# Changing a helical minibinder against a TrmH methyltransferase

A loop tyrosine, flanked by arginines, marks this site on a bacterial TrmH family RNA methyltransferase. Facing it is a 70-residue minibinder.

Target: MEIIVVLDNIRSGFNVGNILRTTEFLGIKKIIALGITPLPPHKEVIKTSLGAENNLEFERRYRLKSLIEELKKEKYKIIAIEQSKNSIPYYKFTKKFKKIALIVGNEIKGINKKHLQLCDYILEVPKKGKIKESLNVGIAFAIVLSHLVFHSKSS

Starting binder: MDIAELGLTIAELQLLIKIITDPPIFYMYYVAEYLDPNDPEVIAFDKAYSKAHDELYDAMDDRIDELEAE

The two are predicted to dock like this:
Amino acid sequence: MEIIVVLDNIRSGFNVGNILRTTEFLGIKKIIALGITPLPPHKEVIKTSLGAENNLEFERRYRLKSLIEELKKEKYKIIAIEQSKNSIPYYKFTKKFKKIALIVGNEIKGINKKHLQLCDYILEVPKKGKIKESLNVGIAFAIVLSHLVFHSKSS
Amino acid sequence: MDIAELGLTIAELQLLIKIITDPPIFYMYYVAEYLDPNDPEVIAFDKAYSKAHDELYDAMDDRIDELEAE
């Protein structure tokens, strides 16, 4: 199984750095950053990625629609992490694919609805708690990525 | 102003999106080094700048979609 992590206009360098660290730790190598998303050598990113960036491959893109279209032509299944009308709990996703592009959205706005409509699957981390309205984007990413890596029976 | 009235091509819009999204690395590192990120004025500026950027980006991105559908 090949996974590409797509960072859709994430503004916090601390969130990006944590995502990079999690991605590298789980054996994934490919990062595509969209738009304003900070990448190394941005100091907030490096402060939390703690050297993981040295084992990752980076590409910058500017339009999510064109990226999704290209990835679909390359046989990637497009999976978004978002709470939306059409999302399903991540733990109910049991399908196995050779190629996955996993999209993580902006901390405040999430992923634009016009782009969610282009995704093959939309996975959410269901809220069980009563105090917080939403989960940090990096934490939601780690939960979903770990599920995809370990519950799909592929490396 | 309606972004369509500028008469920009898809290629010009793509370039503008890149320009407004990739601020010069020198400016970002230089300004961030000398500004206190907890200063209320810096916070207010960052919010206003981010809002203006997002609105312009979305308008140009939508315009490219319109031109591609023609």
């Amino acid at each position: 199984m090949e996974i590409i992590v797509v960072l859709d206009n994430i503004r916090s360098g601390f969130n990006v750095g944590n995502i990079l660290r999690t991605t590298e730790f789980l054996g994934i190598k490919k990062i595509i950053a969209l738009g304003i998303t900070p990448l190394p050598p941005h100091k907030e990113v490096i402060k939390t990625s703690l050297g993981a960036e040295n084992n990752l491959e980076f590409e910058r893109r500017y339009r999510l629609k064109s990226l999704i279209e290209e990835l679909k032509k390359e046989k990637y299944k497009i999976i978004a992490i978002e709470q939306s009308k059409n999302s399903i709990p991540y733990y109910k996703f049991t399908k196995k694919f050779k190629k996955i592009a996993l999209i993580v959205g902006n901390e405040i706005k999430g992923i634009n609805k016009k782009h969610l409509q282009l995704c093959d699957y939309i996975l959410e981390v269901p809220k069980k708690g009563k105090i917080k309205e939403s989960l940090n984007v990096g934490i939601a990413f780690a939960i979903v990525l770990s599920h995809l890596v370990f519950h799909s029976k592929s490396s | 102003m309606d972004i369509a009235e500028l008469g920009l091509t898809i290629a010009e819009l793509q370039l503008l999106i890149k320009i407004i999204t990739d601020p010069p690395i020198f400016y970002m590192y230089y300004v961030a080094e000398y500004l206190d990120p907890n200063d209320p004025e810096v916070i207010a500026f960052d919010k206003a700048y981010s809002k203006a950027h997002d609105e312009l980006y979305d308008a140009m991105d939508d315009r490219i979609d319109e031109l591609e559908a023609e």

All structures and outcomes here are model predictions, so experiments might show something different. Each round changes the binder and compares it with the reference, the best design so far.

## Round 1: T21N/Y29F/I64R

Problem: How do these changes across both helices fare?

Solution: Predicted affinity decreases, and the variant cannot be placed reliably. Binder Thr21 rests against target Gly35 and Tyr62, Tyr29 against target His42, and Ile64 against target Arg63. The new arginine may repel Arg63, but no change is isolated.

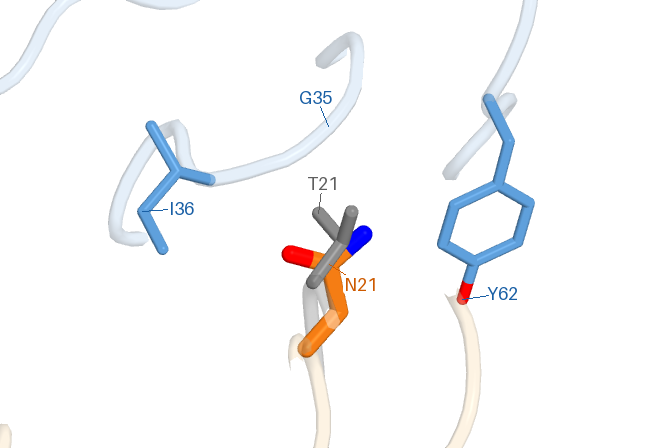
T21N overlaid on the earlier pose near target Gly35, Ile36 and Tyr62, with the old side chain gray, the new orange and the target blue. In every panel, a dashed line is a polar contact in that particular model; a bond that most other predictions lack is treated as absent in the text.

## Round 2: H53W

Problem: What does a larger ring do at 53?

Solution: H53W is expected to help and becomes the reference. Histidine only grazes target Arg11, whereas tryptophan lies against target Asn9 and Ile36, probably burying more surface. Binder Ile25 also gains contact with target Arg60.

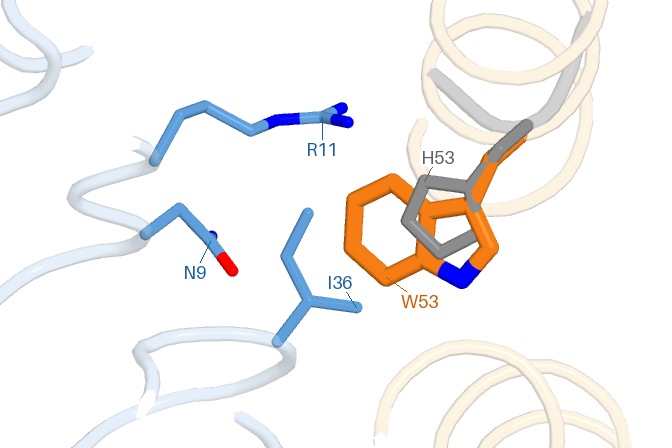
H53W with target Asn9, Arg11 and Ile36.

## Round 3: Y57K

Problem: How does lysine compare with Tyr57?

Solution: Predicted affinity decreases sharply. Tyr57 hydrogen-bonds to the backbone of target Tyr62, while the variant has no dependable pose. That bond and the rigid ring presenting it may anchor helix 2.

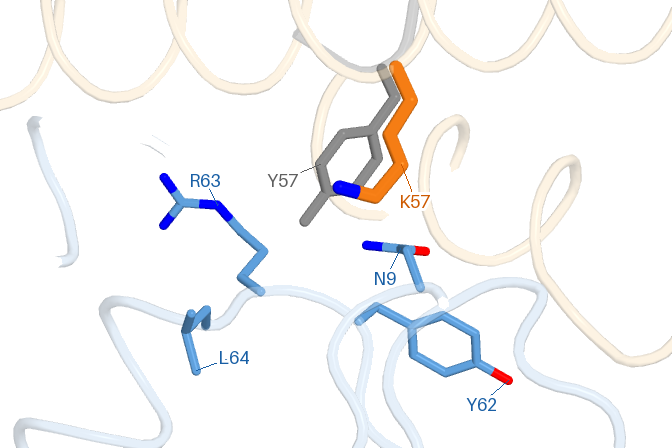
Y57K with target Asn9, Tyr62, Arg63 and Leu64.

## Round 4: Y49N

Problem: What follows from asparagine at 49?

Solution: The change is expected to hurt, and placement becomes uncertain. Tyr49 has no consistent target partner, so contacts offer no explanation. It may support the binder's own fold.

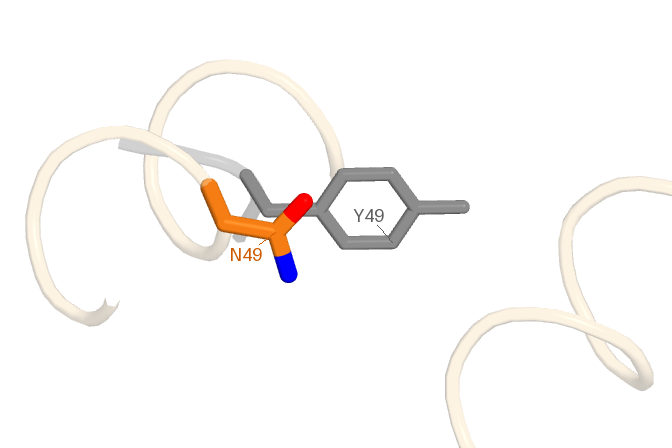
Y49N, with no target residue close enough to draw.

## Round 5: Y57N/I64M/D65Q

Problem: What happens when helix 2 takes these substitutions?

Solution: A large decrease in affinity is predicted, with no trustworthy pose. Besides replacing Tyr57 and Ile64, the set neutralizes Asp65, which forms salt bridges with target Arg63, Lys65 and Lys114. Either lost polar anchor could contribute.

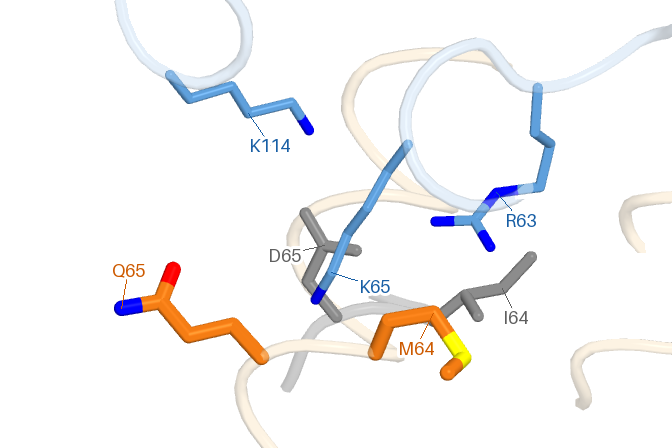
D65Q/I64M overlaid on the earlier pose near target Arg63, Lys65 and Lys114.

## Round 6: D58N

Problem: What does an amide do in place of Asp58?

Solution: Predicted affinity increases, giving a new reference. Aspartate has no regular partner, and asparagine just brushes target Asn112. Binder Trp53 gains target Gly35 while Thr21 loses target Ile36. These small shifts leave the cause unclear.

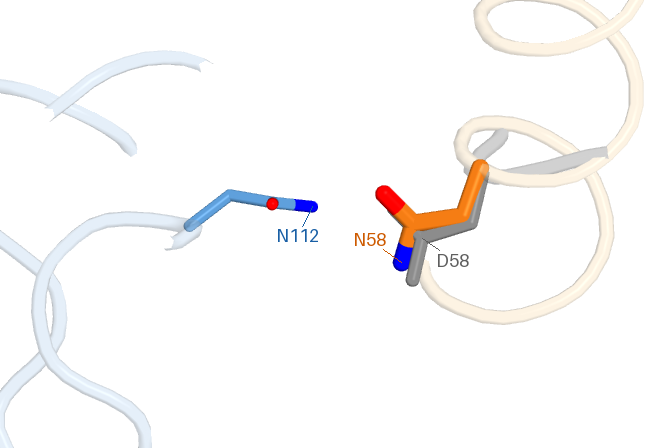
D58N with target Asn112.

## Round 7: M28F/A32N/W53Y

Problem: How do two ring substitutions and an asparagine combine?

Solution: Together they are expected to hurt. Phe28 loses methionine's contacts with target Pro38 and His42, and Asn32 loses alanine's light touch on target Lys43. Of tryptophan's target partners, Tyr53 keeps only Ile36. Thinner packing is a plausible cause.

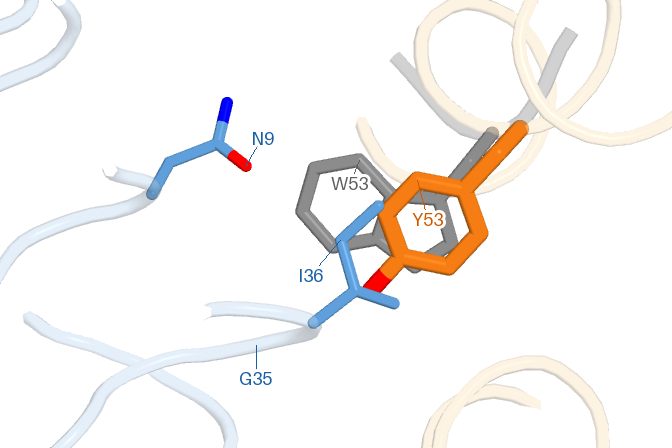
W53Y with target Asn9, Gly35 and Ile36.

## Round 8: K18L/D36N/I64A

Problem: What comes of changing both helices and the loop?

Solution: Predicted affinity decreases greatly, and no convincing pose emerges. In the reference, binder Lys18 leans on target Tyr62 and Ile64 on target Arg63, while binder Asp36 has no steady partner. Alanine may be too short to reach Arg63, though its share is unknown.

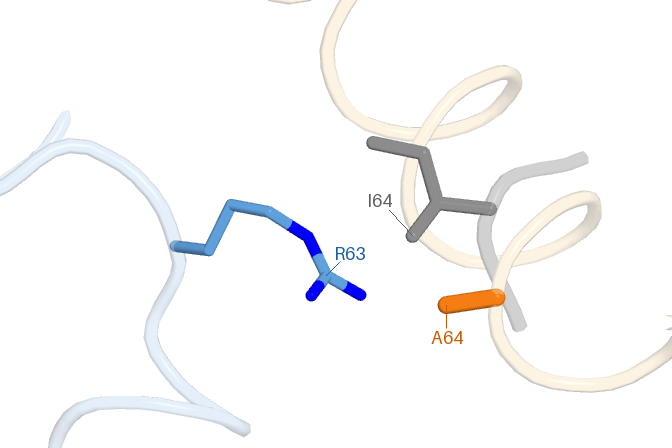
I64A overlaid on the earlier pose near target Arg63.

## Round 9: W53Y

Problem: What does tyrosine at 53 do alone?

Solution: It is expected to hurt. The smaller ring keeps target Ile36 but gives up Asn9 and Gly35, and binder Thr21 regains target Ile36. In this reference, tryptophan seems to cover the patch better.

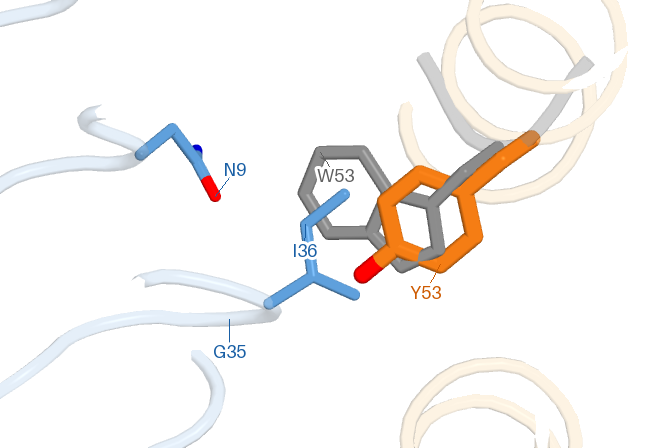
W53Y with target Asn9, Gly35 and Ile36.

## Round 10: I25L

Problem: How does leucine compare with its isomer?

Solution: Predicted affinity decreases. Leu25 keeps isoleucine's contact with target Arg60 and adds target Ile36, so the contacts do not account for the result.

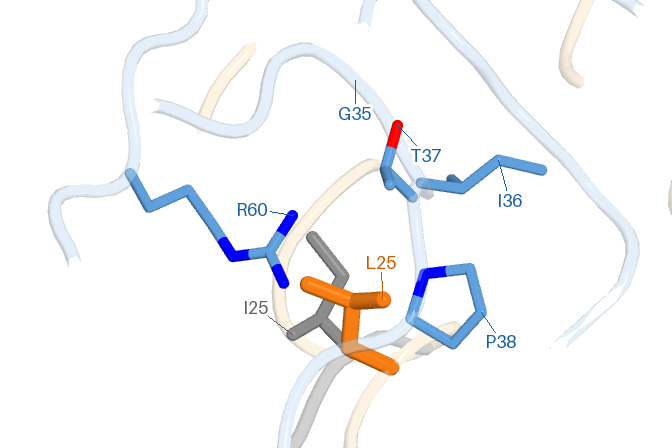
I25L with target Gly35, Ile36, Thr37, Pro38 and Arg60.

## Round 11: D22E

Problem: What does a longer acid do at 22?

Solution: Lengthening it is expected to hurt. Both acids touch and hydrogen-bond to target Tyr62. However, binder Met28 loses target His42 and Glu68 loses its salt bridge to target Arg63, suggesting a less favorable seating in this background.

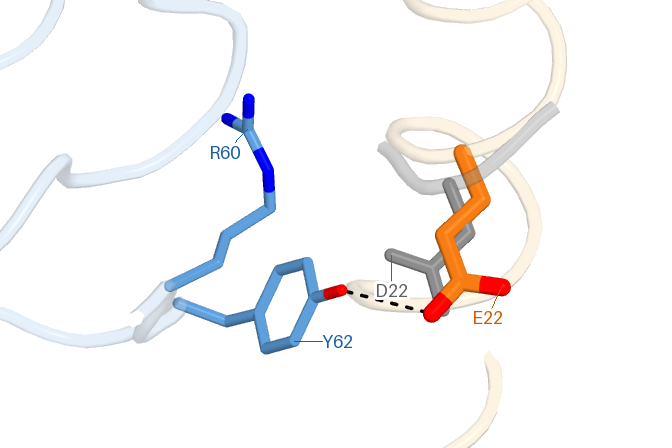
D22E with target Arg60 and Tyr62.

## Round 12: P24F/K51E/W53Y

Problem: How does Tyr53 fare alongside Phe24 and Glu51?

Solution: Predicted affinity increases, and all three changes enter the reference. Unlike proline, Phe24 reaches target Ile36, which Tyr53 now only skims. Position 51 makes no lasting contact either way.

The pose shifts: binder Met28 trades target His42 for Arg11 and Ile36, Tyr29 bonds to the target Ile36 backbone, and Ser50 loses its bond to target Arg11. Since W53Y alone is unfavorable, new packing from Phe24 or Glu51's charge near a basic site may compensate.

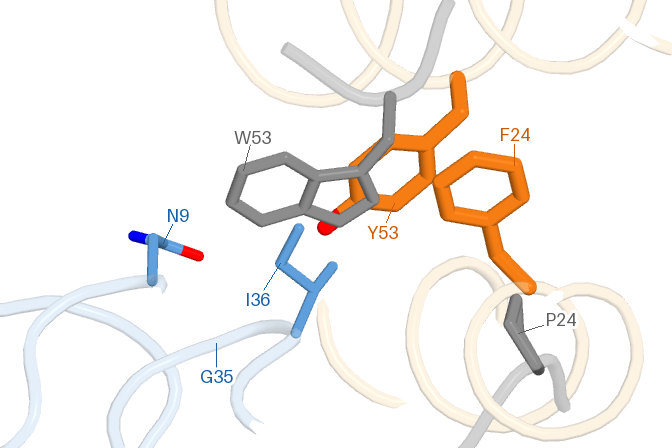
W53Y/P24F with target Asn9, Gly35 and Ile36.

## Round 13: D22E/P23A/I25L

Problem: What do Glu22 and Leu25 do with Ala23?

Solution: The combination is expected to help and becomes the reference. Positions 22 and 25 keep their target partners, and 23 still has none. Binder Thr21 gains target Gly35 and Ile36, and Phe24 gains target Arg11, although Tyr29 and Tyr30 lose hydrogen bonds to the target backbone.

Removing proline may regularize helix 1. D22E and I25L each lose ground in an earlier background, so context appears to matter, but P23A is never tested alone.

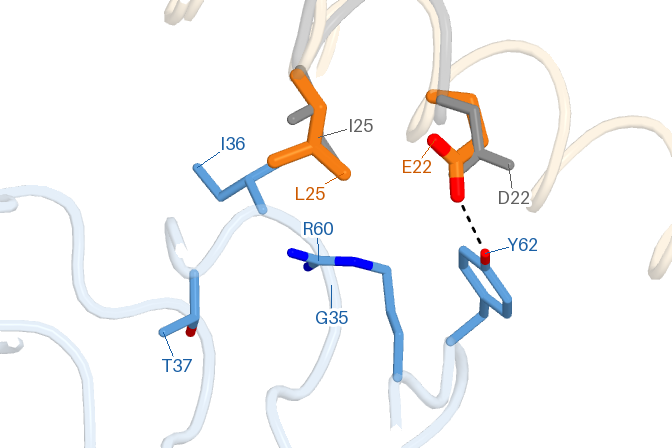
I25L/D22E with target Gly35, Ile36, Thr37, Arg60 and Tyr62.

## Round 14: D46L/D54G/D65P

Problem: What follows from replacing three aspartates?

Solution: Predicted affinity decreases steeply. Salt bridges disappear from Asp46 to target Arg11, Asp54 to target Lys109, and Asp65 to target Arg63, Lys65 and Lys114. Glycine and proline may also destabilize helix 2.

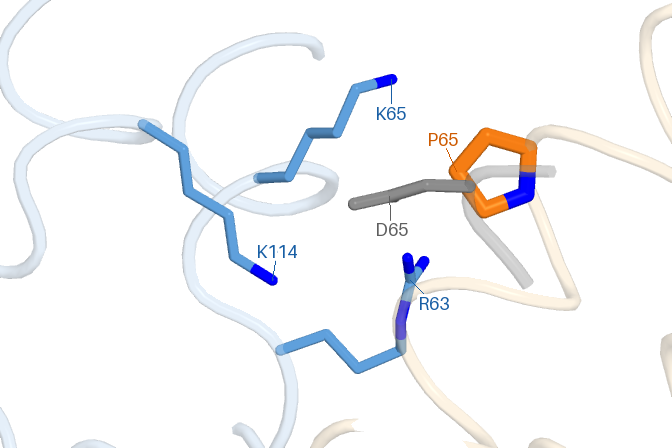
D65P with target Arg63, Lys65 and Lys114.

## Round 15: S50R/D54Q/D65N

Problem: How do an arginine and two amides suit helix 2?

Solution: They are expected to hurt badly. Arg50 replaces serine's hydrogen bond to target Arg11 with a nearby like charge, and Gln54 loses target Lys109. Asn65 hydrogen-bonds to target Arg63 and Lys65 but cannot form salt bridges. Charge complementarity probably matters here.

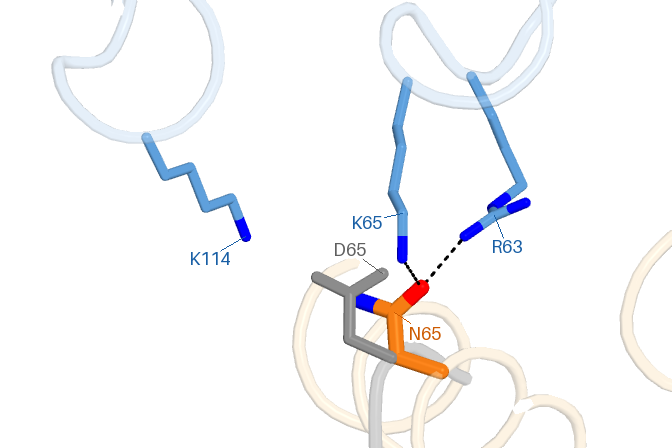
D65N with target Arg63, Lys65 and Lys114.

## Round 16: L25N

Problem: What does a polar side chain do at 25?

Solution: Predicted affinity decreases markedly. Asparagine keeps target Ile36 and hydrogen-bonds to the backbone of target Gly35 and Thr37, but loses leucine's contact with target Arg60. Binder Phe24 also loses target Arg11. The new bonds may not repay the cost of stripping water from an amide.

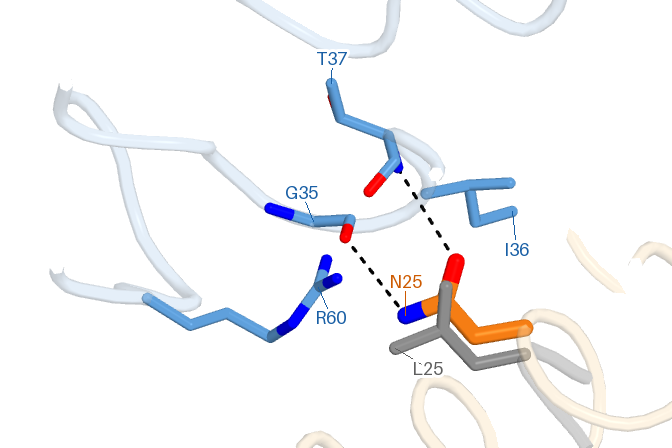
L25N with target Gly35, Ile36, Thr37 and Arg60.

## Round 17: L25N/Y27N/I64W

Problem: How does Asn25 behave with Asn27 and Trp64?

Solution: The set is expected to hurt greatly, and its placement is unreliable. It replaces Tyr27, which grazes target Arg11, and Ile64, which meets target Arg63. L25N alone already brings a large predicted loss, leaving the other effects unresolved.

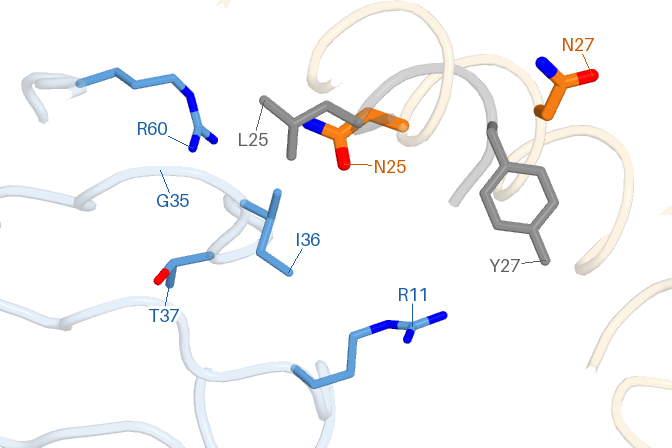
L25N/Y27N overlaid on the earlier pose near target Arg11, Gly35, Ile36, Thr37 and Arg60.

## What this target wants

The best design comes from round 13, with a confidently modelled interface and predicted affinity far above the start. It carries D22E/P23A/P24F/I25L/K51E/H53Y/D58N.

Final binder: MDIAELGLTIAELQLLIKIITEAFLFYMYYVAEYLDPNDPEVIAFDKAYSEAYDELYNAMDDRIDELEAE

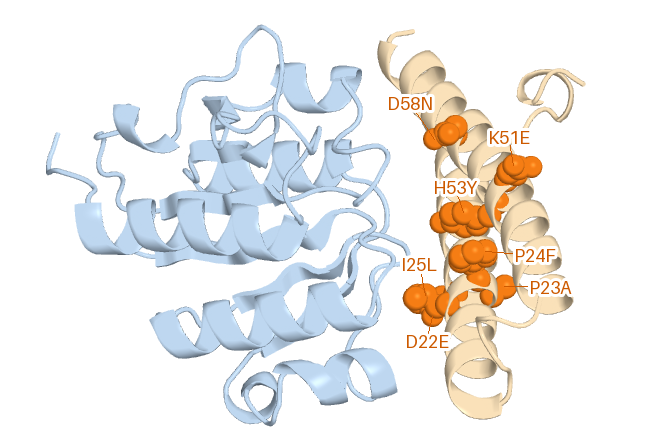
The final complex, with the target pale blue, the binder pale orange and side chains differing from the start as orange spheres.

The predictions favor nonpolar cover around target Ile36, supplied by binder Phe24, Leu25, Met28 and an aromatic at 53, whose preferred size may depend on its neighbors. Target Tyr62 is held by binder Lys18, Thr21, an acid at 22 and the hydrogen bond from Tyr57.

Along helix 2, they favor acids facing the target's positive charges: Asp46 opposite Arg11, Asp54 opposite Lys109, and Asp61, Asp62, Asp65 and Glu68 opposite the Arg63, Lys65 and Lys114 cluster. Evidence for these comes from contacts and grouped changes.

They argue against replacing Tyr57 or Tyr49, placing asparagine at 25, neutralizing the bridging acids, or adding positive charge beside target Arg11.